Editing an antibody against a HicA family toxin

The target is a HicA family toxin from a type II toxin-antitoxin system of Aureispira. The site is a group of strands with neighbouring loops and helices, mixing charged side chains with hydrophobic ones.

Target sequence: MAKRKLKYTPANLKKLENLFKEVGYKIIYEKGHFNSGYCIVNERKTIVVNKFYKTDTRITCLLTILNEIEVSIEDLEPETGTFYQDLDF

The binder is an antibody Fv, starting from: VH: QVQLQESGPGLVKPSETLSLTCTVSGYSDISDYSWGWIRQPPGKGLEWIGSILMGRFTSYNPSLKTRVTISVDTSKNQFSLKLSSVTAADTAVYYCARGLTIDDDDVIYGSGDFDIWGQGTMVTVSS VL: QSALTQPPSASGSPGQSVTISCTGTSSDSRLMDFVSWYQQHPGKAPKLMIYEVSNRLSGVPDRFSGSKSGNTASLTVSGLQAEDEADYYCSSYDESLALVFGGGTKLTVL

In silico complex, binder last:
């Protein structure tokens, strides 16, 4: 169970997006020239992802951000907690 | 509903800085959206100047990039345009506008387009 | 060096259909997946009608429709009415991913 590689599918992108929502993050996909990838804007807990990215790059961006934040398992719904604990990132 | 109003001097001298403010009224928190400036010289087409997302992430038209600054004052729900070193070619109607967003359960999608516009303000660059 | 080319004018009689084209000059036709259409009446701000090729904004009549084929997007106005007389601009992105507008098309209702 602990050694499951995440497949870069639309379904798994949706699970990642939901995980961030449960920990209080807002994800915005926006077109533009701004720095590629993501940011965390102080107390607003906002992630901005370049909308020109496809599913695999969006997942990579979100996993990188997930690695940089603190997530308390107690803040997650049971299914989301299982998903999070099974991630190999 | 959300309304946008441009303000600033209608006449600017060559080589000076054009400075405009867009005041956003209604429900919007300016930090929650993408905002843009677009201009239109008299009798001519539309030109995108630049945009700002979440009060932080700017994107500028490459042809104007060295002369343009877009910024936000969240305490006043305003965003601003500064265009330095103006010439007669900068004479235009200047519009501020809100970026279109599509809300999905878990995410917000910006289309990169503008669904709410100010009325526009004419700026003339003349000696 | 416009990234989007529109005819300068188009015309039709009331009740007819008119199609306005918007052709990209980029070799990457995927940029045309992001074409939008704006309507502008004289003295007014532009109004977004269609985004991402074919999605109508709420309140836009269904007689306005968008499509694309290859590097050309099209706005079709069916059942032409007098109030459709306006300037129409397409927009998308150039190869540097900067937002660009076409030169505009003046639609005349005869």
């Amino acid at each position: 169970m602990a050694k499951r590689k995440l497949k870069y599918t639309p379904a798994n992108l949706k699970k990642l997006e939901n995980l961030f929502k449960e920990v209080g993050y807002k994800i915005i996909y926006e077109k533009g020239h701004f720095n590629s990838g993501y940011c965390i804007v102080n107390e607003r807990k906002t992630i901005v992802v370049n909308k020109f990215y496809k599913t695999d790059t969006r997942i990579t961006c979100l996993l990188t951000i997930l690695n940089e934040i603190e997530v308390s398992i107690e803040d997650l719904e049971p299914e989301t907690g299982t998903f999070y604990q099974d991630l190999d990132f | 509903q959300v309304q946008l109003q441009e303000s600033g001097p209608g006449l600017v001298k060559p080589s000076e800085t054009l400075s405009l403010t867009c005041t956003v009224s209604g429900y919007s928190d300016i930090s929650d959206y993408s905002w843009g400036w677009i201009r239109q010289p008299p009798g001519k087409g539309l030109e995108w100047i630049g945009s700002i997302l979440m009060g932080r992430f700017t994107s500028y038209n490459p042809s104007l990039k060295t002369r343009v600054t877009i910024s936000v004052d969240t305490s006043k729900n305003q965003f601003s345009l500064k265009l330095s070193s103006v010439t007669a070619a900068d004479t235009a109607v200047y519009y501020c506008a809100r970026g279109l967003t599509i809300d999905d359960d878990d995410v917000i999608y910006g289309s990169g387009d503008f669904d709410i516009w100010g009325q526009g303000t004419m700026v003339t660059v003349s000696s | 060096q416009s990234a989007l080319t529109q005819p300068p004018s188009a015309s039709g009689s009331p009740g007819q259909s008119v199609t306005i084209s918007c052709t990209g000059t980029s070799s990457d036709s995927r940029l045309m997946d992001f074409v939008s259409w704006y309507q502008q009446h004289p003295g007014k701000a532009p109004k977004l009608m269609i985004y991402e090729v074919s999605n109508r904004l709420s309140g836009v009549p269904d007689r306005f429709s968008g499509s694309k084929s290859g590097n050309t997007a099209s706005l079709t106005v069916s059942g032409l009415q007098a109030e459709d007389e306006a300037d129409y601009y397409c927009s998308s992105y150039d190869e540097s991913l900067a937002l660009v507008f076409g030169g505009g098309t003046k639609l005349t209702v005869l």

Binder residues are marked HC (heavy chain) or LC (light chain), and unmarked residues are the target's. Numbering runs sequentially along each chain. Every structure and outcome here is computed, not measured. Each mutant is made from, and compared with, the working design, meaning the best so far, and its edits are kept only if it does better.

1. HC Ser34 grazes Glu30, LC Glu52 forms salt bridges with Lys31 and Lys51, and LC Tyr93 rests on Lys31 and Phe52. Can you tell how binding shifts, if at all, with HC Ser34Arg/LC Glu52Ser/LC Tyr93Leu? It is predicted to shift downward. The mutant cannot be placed reliably on the target. Removing the acid that pairs with those lysines may contribute, but the edits cannot be separated.

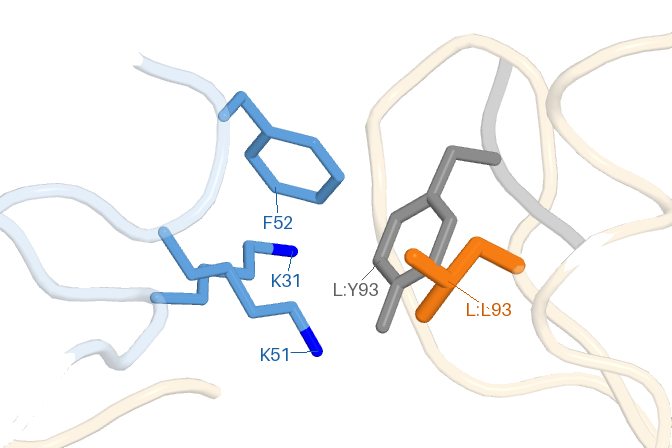
LC Tyr93Leu near Lys31, Lys51 and Phe52, with the old side chain gray, the new one orange and target residues blue. The close-ups each come from a single predicted structure, whose polar contacts are dashed; the description keeps to bonds found in a majority of the models.

2. HC Val107, in CDR-H3, lies against Glu17 and Tyr29. What does HC Val107Ile do to binding? It strengthens predicted binding, and this mutant becomes the working design. Isoleucine also reaches Lys21 and Ile27, although HC Asp106 loses its salt bridge to Lys21. The extra carbon probably fills the space between helix and strand more fully.

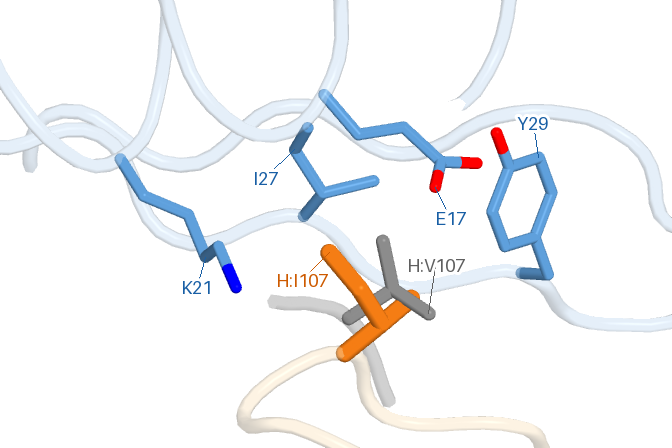
HC Val107Ile among Glu17, Lys21, Ile27 and Tyr29.

3. HC Asp106 brushes Lys21, LC Glu52 pairs with Lys31 and Lys51, and LC Tyr93 contacts Lys31 and Phe52. What affinity change is expected for HC Asp106Tyr/LC Glu52Tyr/LC Tyr93Gln? A decrease. HC Tyr106 meets Glu17, Asn18 and Lys21, but LC Tyr52 finds no lasting partner, LC Gln93 keeps only Phe52, and HC Asp105 leaves Lys14. The lost charge pairs may outweigh the added packing.

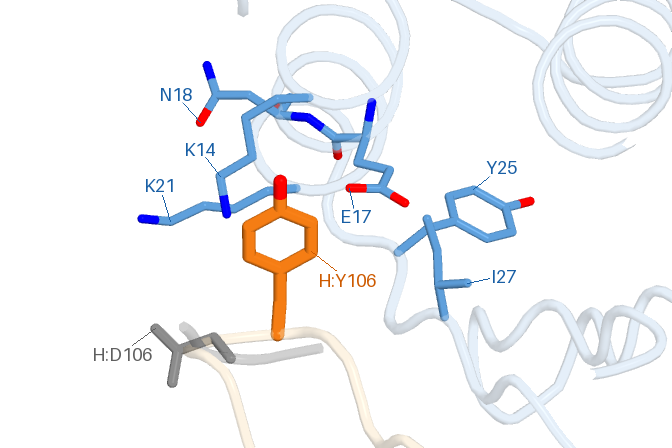
HC Asp106Tyr near Glu17, Asn18, Lys21 and Ile27.

4. LC Tyr93, in CDR-L3, sets its ring against Lys31 and Phe52. How does LC Tyr93Phe alter recognition of the target? Predicted recognition worsens. Phenylalanine lacks only the hydroxyl and touches the same residues, so the contacts leave the drop unexplained.

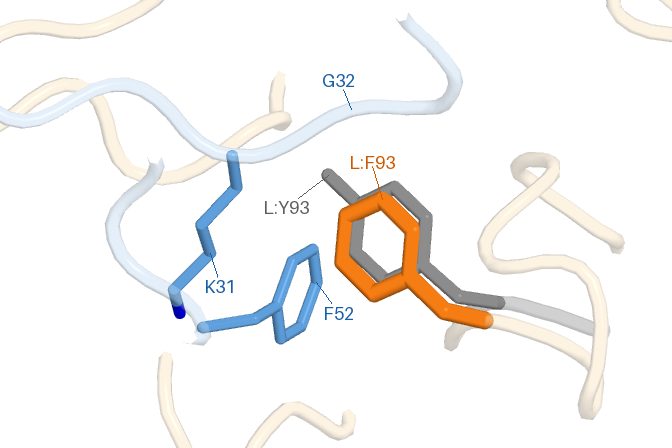
LC Tyr93Phe beside Lys31, Gly32 and Phe52.

5. HC Asp105 pairs with Lys14 and hydrogen-bonds to Lys21, the HC Ser111 backbone bonds to Lys31, and LC Leu97 leans on Phe52. Which way, if either, does binding shift with HC Asp105Ile/HC Ser111Glu/LC Leu97Met? Sharply downward, in the prediction. LC Met97 keeps Phe52, but HC Ile105 holds nothing steadily. HC Glu111 gains a salt bridge to Lys31 while approaching Glu30, so repulsion between acids may be part of the cost.

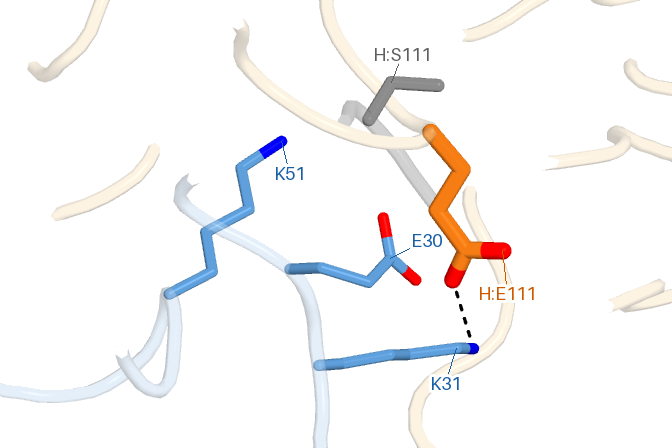
HC Ser111Glu near Glu30, Lys31 and Lys51.

6. The HC Gly110 backbone bonds to Tyr29 and Lys51, that of HC Ser111 bonds to Lys31, and LC Phe34 covers Lys31 and Phe52. What does HC Gly110Trp/HC Ser111Val/LC Phe34Tyr do to binding? It greatly weakens predicted binding, and no trustworthy arrangement of the complex emerges. Tryptophan may be too large where the loop runs so close to the target strand, though it is not tested alone.

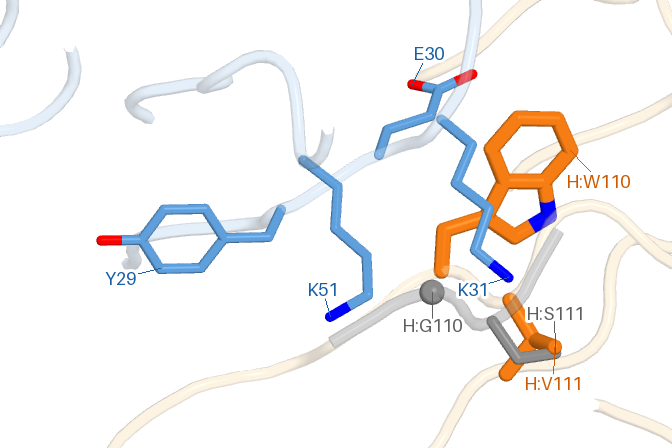
HC Gly110Trp/HC Ser111Val near Tyr29, Glu30, Lys31 and Lys51.

7. HC Leu53 touches Glu30 and Val48, while LC Phe34 and LC Tyr93 both touch Lys31 and Phe52. What is the expected affinity change for HC Leu53Tyr/LC Phe34Tyr/LC Tyr93Asn? An increase, so all three edits enter the working design. HC Tyr53 spans Glu30, Lys31 and Gly32 and bonds to the Lys31 backbone. LC Tyr34 keeps both partners, and LC Asn93 hydrogen-bonds to Lys31 while staying on Phe52. The new polar contacts plausibly help, but the credit belongs to the set.

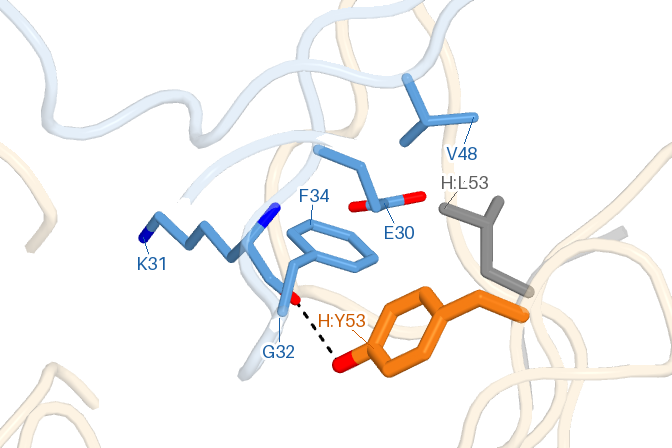
HC Leu53Tyr near Glu30, Lys31, Gly32 and Val48.

8. In CDR-H2, HC Arg56 pairs with Glu43, HC Phe57 sits on Phe34, Cys39 and Val41, and HC Ser59 skims His33. How does HC Arg56Asn/HC Phe57Tyr/HC Ser59Asp alter recognition? It is modelled to worsen. HC Tyr57 bonds to the Asn35 backbone and HC Asp59 to His33, but the Glu43 salt bridge and the ring's contact with Val41 disappear. The new hydrogen bonds apparently do not repay those losses.

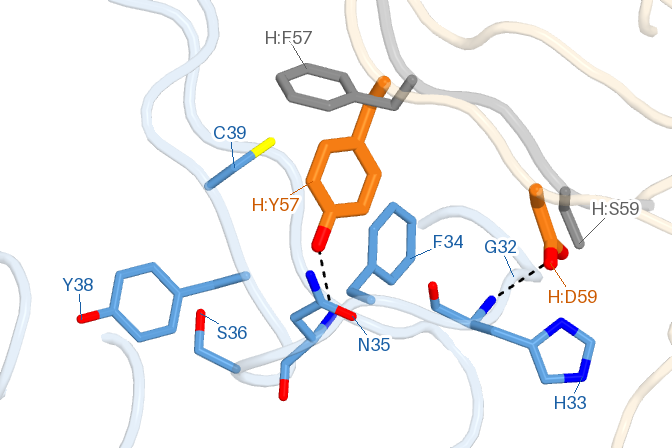
HC Phe57Tyr/HC Ser59Asp near His33, Phe34, Asn35 and Cys39.

9. HC Tyr53 lies along Glu30 to Gly32, HC Ile107 nestles among Glu17, Lys21, Ile27 and Tyr29, and LC Arg30 sits near the like-charged Lys54. Can you say how binding shifts with HC Tyr53Leu/HC Ile107Arg/LC Arg30Leu? It is predicted to shift far downward. HC Leu53 lacks the bond to Lys31, and LC Leu30 has no stable contact. HC Arg107 pairs with Glu17 but gives up Lys21 and Ile27 and nears Arg58, suggesting that this spot suits a hydrophobic side chain better.

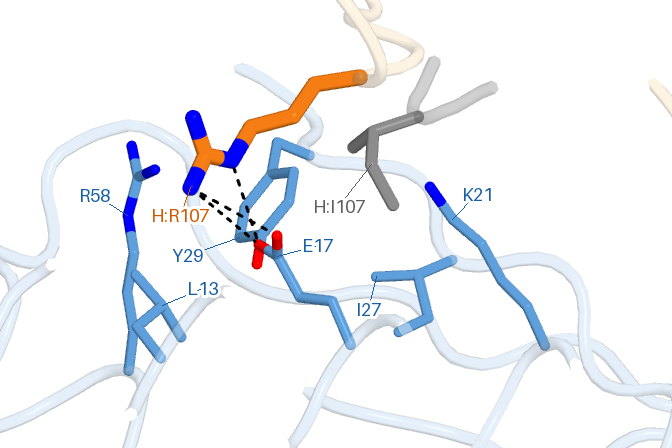
HC Ile107Arg near Glu17, Lys21, Ile27, Tyr29 and Arg58.

10. HC Ser111 hydrogen-bonds to Lys31 through its backbone. What does HC Ser111Asp do to binding? It weakens predicted binding. The bond goes, and aspartate only grazes Glu30 and Lys51. As with glutamate earlier, an acid may sit poorly near Glu30, despite the lysines around it.

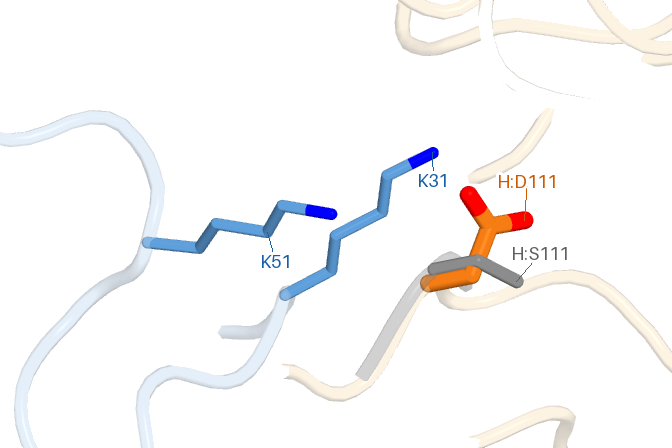
HC Ser111Asp beside Lys31 and Lys51.

11. LC Asn93 bonds to Lys31 and touches Phe52. What affinity change is expected for LC Asn93Phe? None to speak of, so asparagine stays. The ring packs against both residues but cannot make the hydrogen bond. Along with shifts among the HC contacts, this seems an even trade.

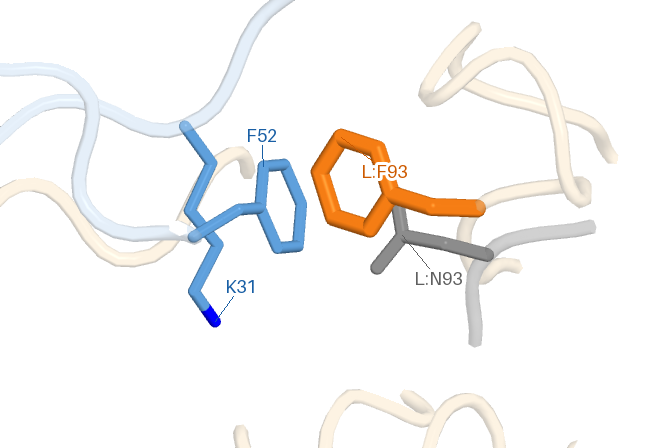
LC Asn93Phe beside Lys31 and Phe52.

12. HC Asp106 makes only glancing contact with Lys21. How does HC Asp106Glu alter recognition? Predicted recognition is essentially unchanged, and the edit is not kept. The longer acid merely skims Lys21 and Ile27, so it probably adds little.

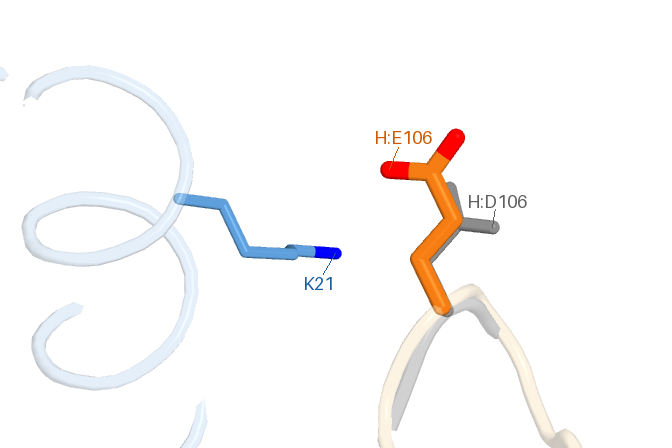
HC Asp106Glu near Lys21.

13. HC Ile108 rests on Ile28 and pairs its backbone with Ile27 and Tyr29, LC Arg30 is near Lys54, and LC Tyr34 contacts Lys31 and Phe52. How does binding shift, if at all, with HC Ile108Asn/LC Arg30Phe/LC Tyr34Ile? Steeply downward, by prediction. HC Asn108 keeps the backbone bonds and LC Phe30 reaches Phe52, while LC Ile34 loses Lys31. A polar amide against the greasy Ile28 may be costly, but the contacts hardly explain so large a fall.

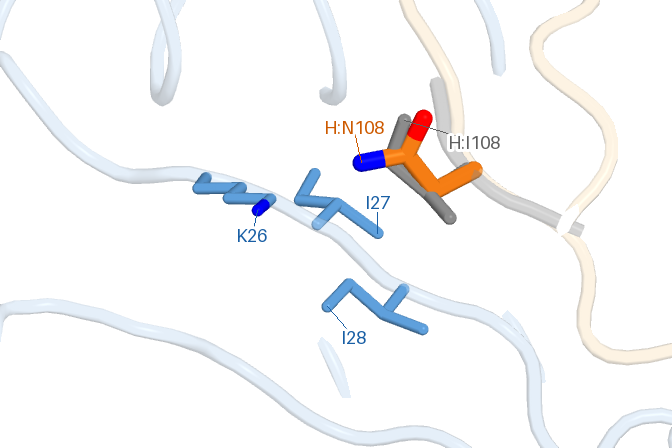
HC Ile108Asn beside Lys26, Ile27 and Ile28.

14. HC Asp32 pairs with Arg44, HC Tyr53 bonds to the Lys31 backbone, and HC Asp105 engages Lys14 and Lys21. What does HC Asp32Glu/HC Tyr53Phe/HC Asp105Ser do to binding? Nothing notable; predicted binding holds steady, and the working design stands. HC Glu32 keeps the salt bridge, HC Phe53 settles on Ile28, Glu30 and Val48, and HC Ser105 only brushes Lys21. The lost polar contacts seem dispensable here, or are offset by the new packing.

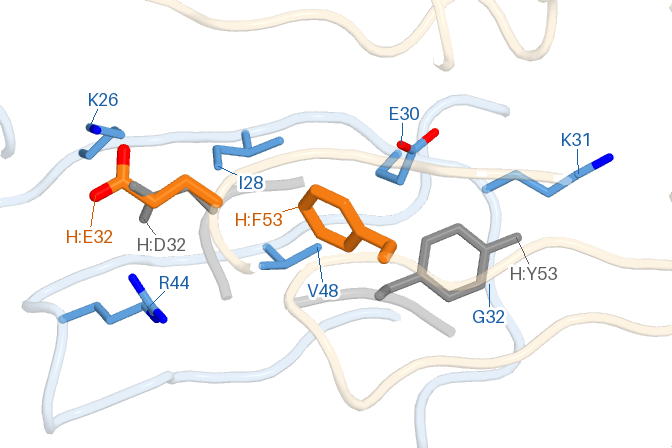
HC Tyr53Phe/HC Asp32Glu near Ile28, Glu30, Lys31, Arg44 and Val48.

15. HC Ser31 lightly touches Arg44, HC Thr58 lightly touches His33, and the HC Gly110 backbone bonds to Tyr29 and Lys51. What is the expected affinity change for HC Ser31Tyr/HC Thr58Ala/HC Gly110Met? A decrease. HC Tyr31 packs against Arg44, and HC Ala58 remains marginal. HC Met110 keeps its bonds and adds Ile28 and Glu30, but HC Met54 leaves Ile28 and LC Glu52 leaves Lys51. The long side chain may be displacing its neighbours.

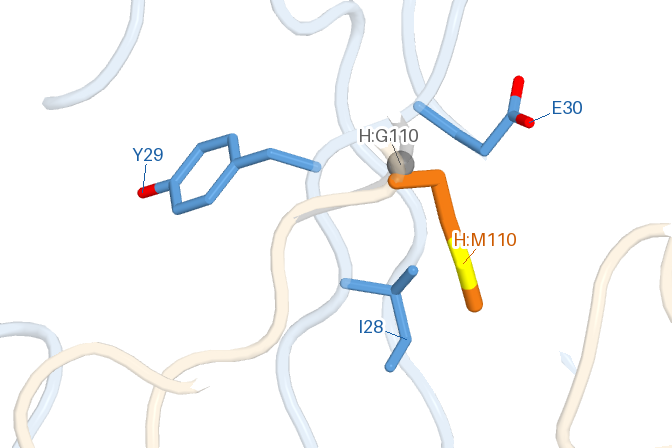
HC Gly110Met near Ile28, Tyr29 and Glu30.

16. HC Gly110 bonds to Tyr29 and Lys51, LC Asn93 contacts Lys31 and Phe52, and LC Leu99 has no regular partner. How does HC Gly110Ala/LC Asn93Phe/LC Leu99Asn alter recognition? Predicted recognition improves, and this becomes the working design. HC Ala110 keeps the Tyr29 bond and touches Glu30, though it and LC Glu52 both lose Lys51. LC Phe93 packs on Lys31 and Phe52, while LC Asn99 hydrogen-bonds to Lys31. Since LC Asn93Phe alone is neutral, the gain probably needs one or both other edits, perhaps because Lys31 now has both a ring and an amide.

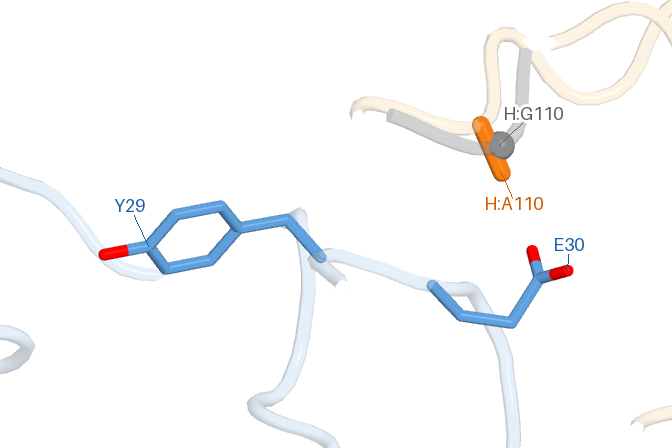
HC Gly110Ala beside Tyr29 and Glu30.

That mutant is the best overall, carrying HC Leu53Tyr/Val107Ile/Gly110Ala and LC Phe34Tyr/Tyr93Phe/Leu99Asn. It is predicted to bind far better than the start, with moderate confidence in the modelled interface.

Final sequence: VH: QVQLQESGPGLVKPSETLSLTCTVSGYSDISDYSWGWIRQPPGKGLEWIGSIYMGRFTSYNPSLKTRVTISVDTSKNQFSLKLSSVTAADTAVYYCARGLTIDDDDIIYASGDFDIWGQGTMVTVSS VL: QSALTQPPSASGSPGQSVTISCTGTSSDSRLMDYVSWYQQHPGKAPKLMIYEVSNRLSGVPDRFSGSKSGNTASLTVSGLQAEDEADYYCSSFDESLANVFGGGTKLTVL

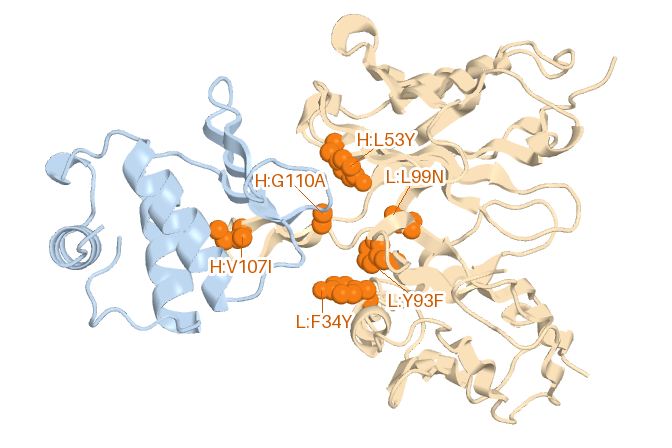
The whole final complex, target pale blue and binder pale orange, with side chains that differ from the start as orange spheres.

So what does this target want? The predictions favor a CDR-H3 whose backbone pairs with Ile27 and Tyr29 through HC 108 and HC 110. They favor isoleucine at HC 107, the one gain isolated by a single edit, and, less certainly, a hydrophobic residue at HC 108 and a small one at HC 110.

Around Lys31 and Phe52, they favor aromatic packing with hydrogen-bond partners: tyrosine at HC 53 and LC 34, phenylalanine at LC 93 and asparagine at LC 99, although the preferences at HC 53 and LC 93 depend on context. HC Phe57 covers Phe34, Cys39 and Val41, and HC Asp32, HC Arg56 and HC Asp105 supply complementary charges around the edge.

The predictions disfavor an acid at HC 111. On evidence from combined edits only, they also argue against bulk at HC 110, arginine at HC 107 and removing the acid at LC 52.